Designing an antibody against Rpo4

The target is the archaeal DNA-directed RNA polymerase subunit Rpo4: MIGKRVLSQEPVTLAEVKELTEAREKEGELTYEQTLTMDYCNKFAKLDKKKAEELIAEVEGLEKLSRRHAISLSDLLPSNADEIKLLFSKEHFVLSDEEISKLLDIVGKYKG

The starting antibody Fv, numbered sequentially along each chain, is: VH: QVQLVQSGGGLVKPGGSLRLSCAASGFNLRYSLISWIRQAPGKGLEWVSDIIALFGLIEYADFVKGRLTISRDNVKNSMYLHMNSLRVEDTAVYYCARSLQLSIVWGQGTLVTVSA VL: EIVMTQSPGTLSLSPGETATLSCRASQMVNSYSVAWYQQRRGQAPRLLIYGASNLYTDTPDRFRGSGSGTDFILTISRLEPEDFAVYYCQYPDFLGSTFGQGTKLEIK

Every structure and binding outcome here comes from computer prediction, not measurement.

Design 1. With D to Q at heavy position 50, plus N to Y at 30, V to T at 34 and G to Q at 96 in the light chain, the binder likely ranks far below the baseline, our starting antibody. Before the swaps, heavy D50 forms a salt bridge with target K90, which also hydrogen bonds to the light G96 backbone. Afterward, no reliable pose emerges. Disturbing that lysine's partners is one plausible cause.

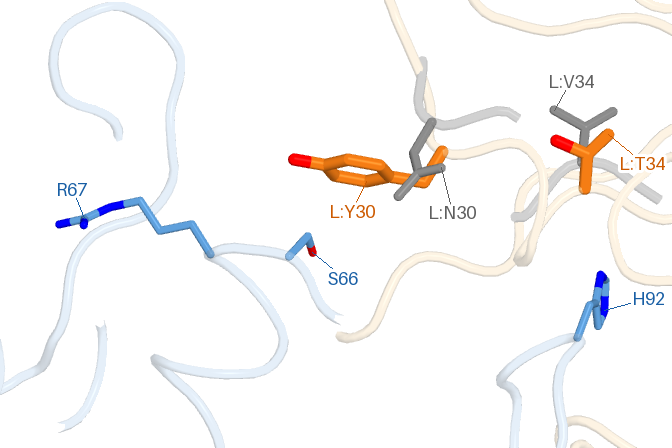
N to Y at light 30 and V to T at light 34, overlaid on the baseline pose, with old side chains gray, new ones orange and target S66, R67 and H92 blue. Only one of the repeated predictions is pictured each time, with dashes for its possible hydrogen bonds; the description keeps to bonds found in a majority of the models.

Design 2. If the binder takes Y to F at heavy position 31 and I to P at heavy 52, the complex is predicted to form far less readily. Heavy Y31 only grazes target L86, while heavy I52 rests against it. Proline may remove that support and distort the loop, though the new pose is too uncertain to tell.

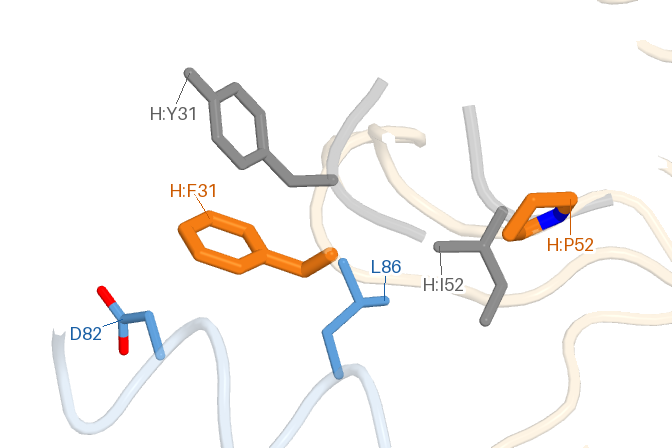
Y to F at heavy 31 and I to P at heavy 52, overlaid on the baseline pose near target D82 and L86.

Design 3. Here's what S to D at heavy position 99 does: it leaves predicted affinity about unchanged. The serine sits against target K90, but the aspartate only brushes target S89 and H92, and binder contacts with target K85, S89 and S72 drop away. An extra acid near a lysine does not guarantee a salt bridge. The baseline stays.

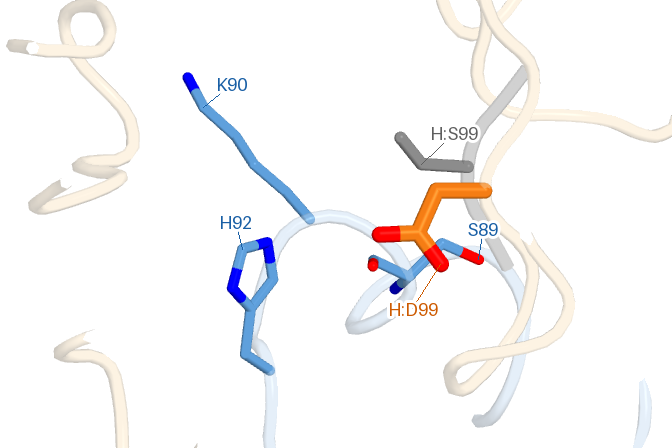
S to D at heavy 99, with target S89, K90 and H92.

Design 4. Here we examine L to E at position 33, D to Y at 50 and Q to R at 101 in the heavy chain, with P to D at light 92. Predicted binding is greatly diminished. All four original residues touch the target's S89 to H92 loop, three of them at K90. The variant cannot be placed reliably, and no single swap can be blamed.

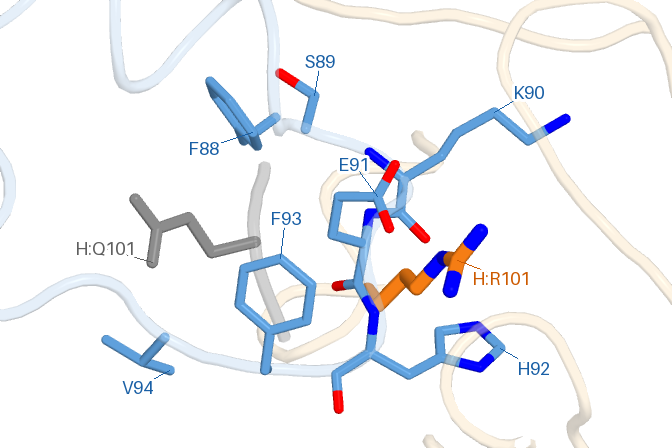
Q to R at heavy 101, overlaid on the baseline pose beside target F88 through V94.

Design 5. As for D to Q at heavy position 50 alone, predicted binding suffers badly, with no dependable pose. Glutamine can hydrogen bond but lacks the charge that pairs with target K90, so the salt bridge appears crucial. This swap could account for design 1 by itself.

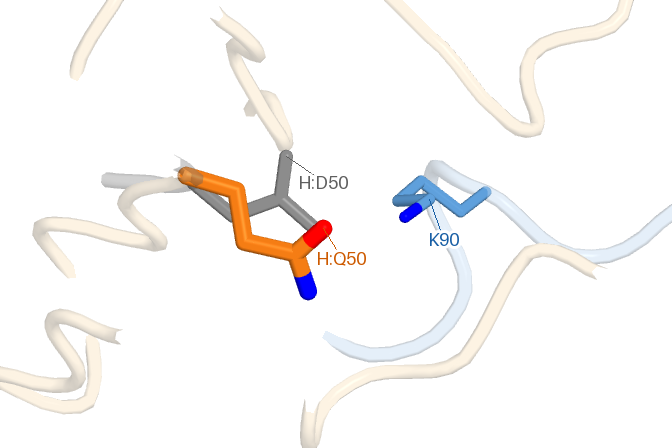
D to Q at heavy 50, overlaid on the baseline pose beside target K90.

Design 6. With F to N at heavy position 55, Q to T at heavy 101, S to Q at light 33 and Y to T at light 50, the binder likely ranks far below the baseline. Heavy F55 normally covers target L76, E83, L86 and L87, and light Y50 leans on target H92. Small polar side chains probably replace these rings poorly, but there is no trustworthy pose to check.

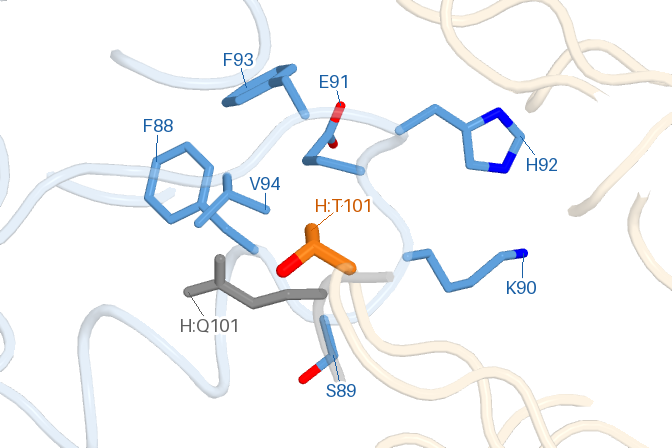
Q to T at heavy 101, overlaid on the baseline pose beside target F88 through V94.

Design 7. If the binder undergoes L to A at heavy position 33, the complex is expected to form more readily. Leucine presses on target S89 and K90, whereas alanine just skims target L86 and S89. Meanwhile, light Y32 gains contact with target F93. A smaller side chain may give the target loop room to settle. This becomes the baseline.

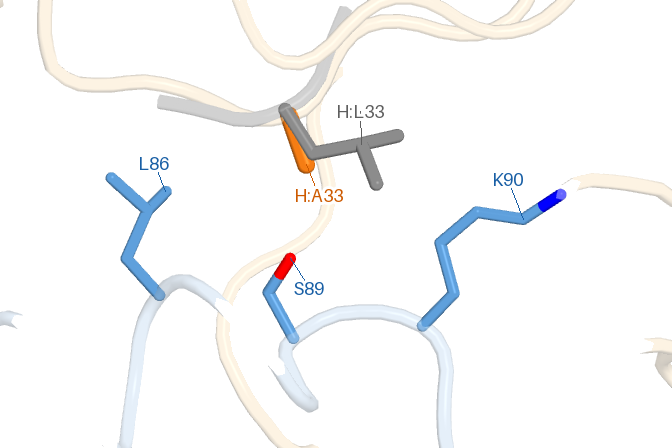
L to A at heavy 33, with target L86, S89 and K90.

Design 8. Here's what L to Q at heavy position 100 and Y to A at light 56 do: they raise predicted affinity. Heavy 100 trades packing against target K85 for a faint touch on target S89, and light 56 has no lasting contact either way. The benefit may be indirect, since heavy A33 now meets target K90, heavy I52 reaches target L87, and light D93 hydrogen bonds to target S66. Both swaps carry forward.

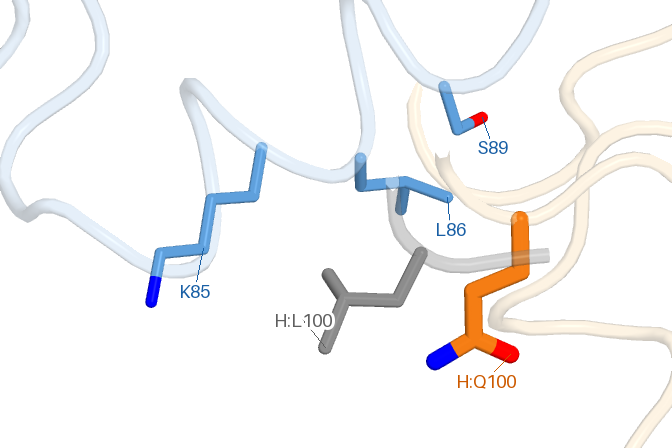
L to Q at heavy 100, with target K85, L86 and S89.

Design 9. Here we examine L to Y at position 54, Q to N at 101 and S to D at 103 in the heavy chain, with S to A at light 97. Predicted binding is enhanced. Heavy Y54 keeps leucine's contact with target L86 and adds packing and a hydrogen bond to target E83. Heavy N101 retains the backbone bond to target S89 and adds bonds to the backbone of target F88, E91 and F93, suggesting that the shorter amide fits this loop. The other two positions make no steady contact, and light G51 loses a backbone bond to target H92. The four swaps share the credit and join the baseline.

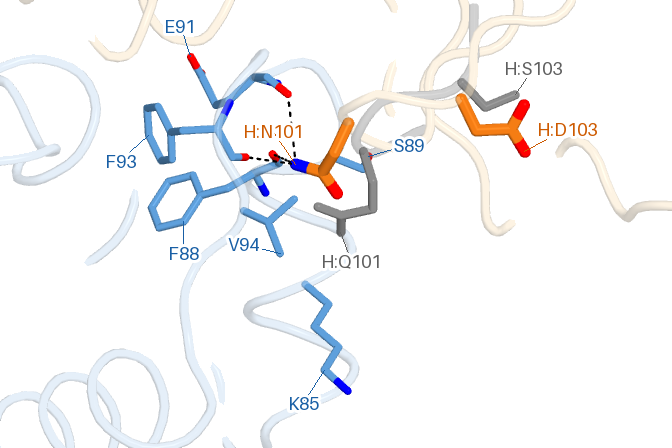
Q to N at heavy 101 and S to D at heavy 103, with target F88, S89, E91 and F93.

Design 10. As for V to I at light position 29, predicted binding is essentially unaffected. Neither residue steadily touches the target, so the extra carbon seems to have little to offer. The baseline keeps valine.

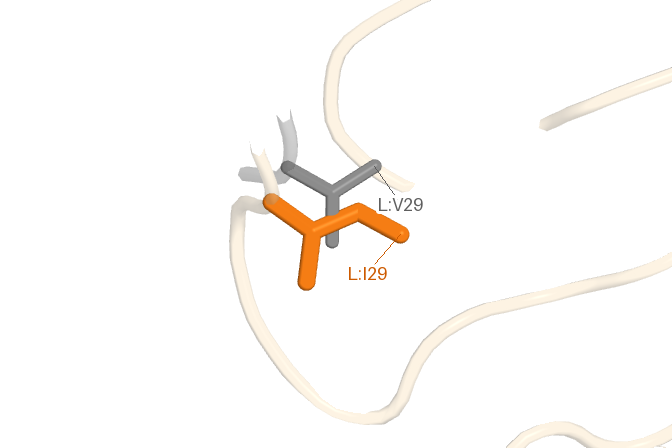
V to I at light 29, with no target residue near enough to draw.

Design 11. With Y to N at heavy position 31, the binder likely ranks alongside the baseline. Both side chains merely graze target L86, which may explain the tolerance, although light Y32 loses contact with target F93. The swap is not kept.

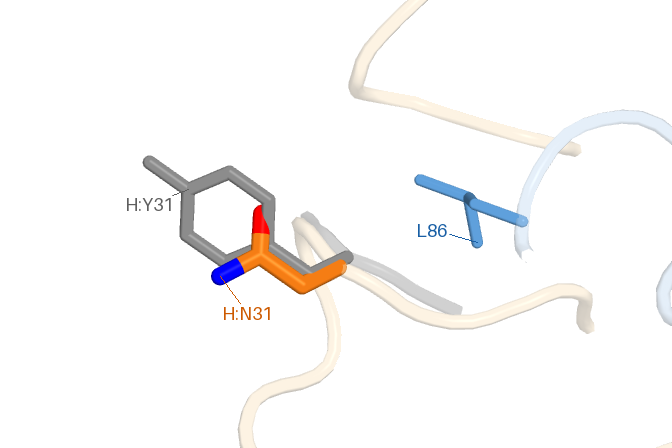
Y to N at heavy 31, with target L86.

Design 12. If the binder takes D to L at position 50, S to R at 99 and N to S at 101 in the heavy chain, plus F to S at light 94, the complex is predicted to form far less readily. Target K90 loses its acidic partner, and the arginine could repel it. Also gone are the heavy N101 amide and the light F94 ring, which lies against target R68, H69, S72, L87 and F88. No convincing pose remains.

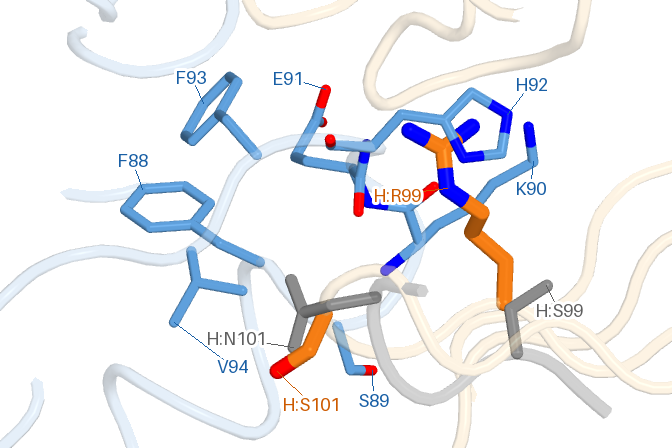
N to S at heavy 101 and S to R at heavy 99, overlaid on the baseline pose beside target F88 through V94.

Design 13. Here's what A to E at position 33, S to L at 35, F to I at 55 and I to V at 104, all heavy, do: they sharply lower predicted affinity. Larger residues at heavy 33 and 35 may crowd target K90, and isoleucine may cover the target's leucines less well than phenylalanine. With the pose unresolved, both ideas are tentative.

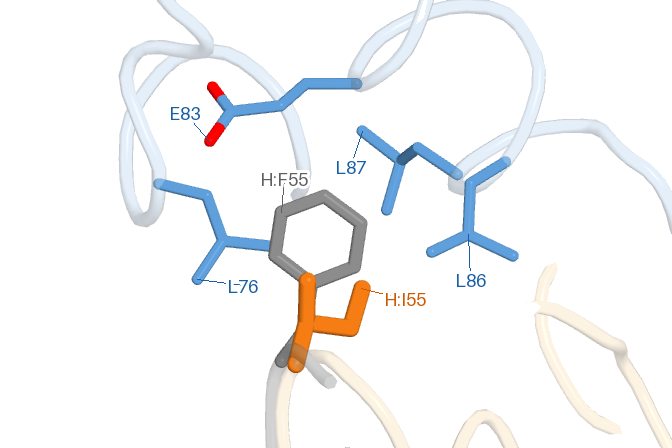
F to I at heavy 55, overlaid on the baseline pose near target L76, E83, L86 and L87.

Design 14. Here we examine Y to G at position 54, F to L at 55 and S to N at 99 in the heavy chain, with N to F at light 30. Predicted binding is greatly diminished, and the pose shifts. Without their rings, heavy 54 and 55 let go of target E83 and L76. Light 30 trades hydrogen bonds to the backbone of target E63 and K64 for packing, while heavy 99 still meets target K90. A new salt bridge from light D93 to target R68 apparently cannot compensate.

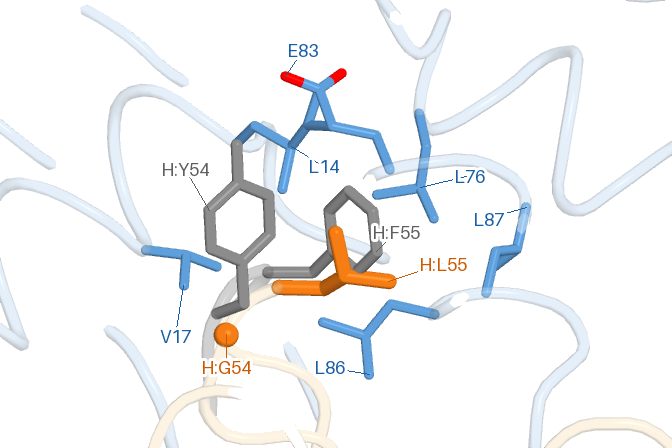
F to L at heavy 55 and Y to G at heavy 54, with the old binder overlaid on the new pose near target L76, E83, L86 and L87.

Design 15. As for Y to N at heavy position 31 with P to T at light 92, predicted binding suffers badly. Light 92 loses its contact with target H92 and the pose moves. Heavy N31 now hydrogen bonds to target R24 and Q34, while heavy N101 loses its bonds to target F88 and E91. Since the heavy swap alone is neutral in design 11, suspicion falls on losing the rigid proline, or on the combination.

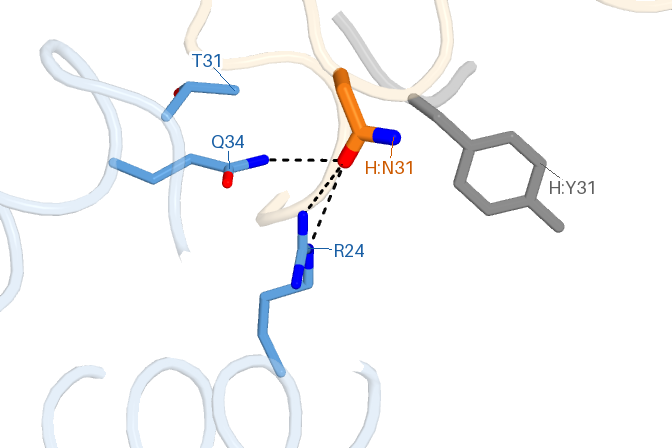
Y to N at heavy 31, with the old binder overlaid on the new pose near target R24, T31 and Q34.

Design 16. With D to N at heavy position 50, I to L at heavy 104, D to H at light 93 and F to H at light 94, the binder likely ranks far below the baseline. The charge facing target K90 disappears again, along with two light side chains that engage the target around R68. No reliable pose is found, and the causes cannot be separated.

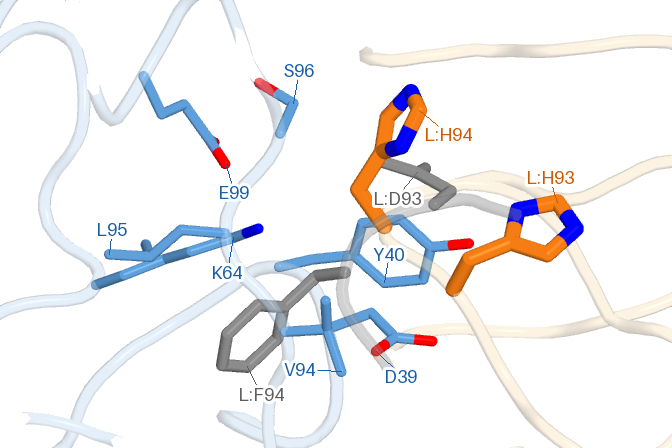
F to H at light 94 and D to H at light 93, with target residues including D39, Y40, K64 and V94.

The best overall is design 9, which includes the swaps from designs 7 and 8 and is predicted to bind far better than the start: VH: QVQLVQSGGGLVKPGGSLRLSCAASGFNLRYSAISWIRQAPGKGLEWVSDIIAYFGLIEYADFVKGRLTISRDNVKNSMYLHMNSLRVEDTAVYYCARSQNLDIVWGQGTLVTVSA VL: EIVMTQSPGTLSLSPGETATLSCRASQMVNSYSVAWYQQRRGQAPRLLIYGASNLATDTPDRFRGSGSGTDFILTISRLEPEDFAVYYCQYPDFLGATFGQGTKLEIK

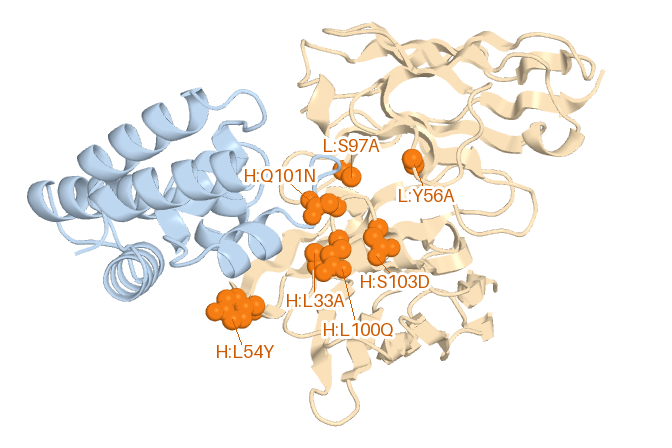
The final complex, with the target pale blue, the binder pale orange and side chains that differ from the start as orange spheres.

So what does Rpo4 want? The predictions favor a close fit around its S89 to V94 loop. Target K90 calls for aspartate at heavy 50, with a small residue at heavy 33. Asparagine at heavy 101 bonds to the loop's backbone, while heavy L102 and light Y37, Y50 and P92 surround target H92. Nearby, the favored design sets aromatic rings at heavy 54, heavy 55 and light 94 against the target's helices, and polar light N30 and D93 against its E63 to S66 loop. The evidence for these rings and polar residues, and for heavy 101, comes from grouped swaps.

The predictions argue most directly against removing the charge at heavy 50. They also caution against crowding target K90, shrinking the aromatic side chains on the helices or replacing the proline at light 92.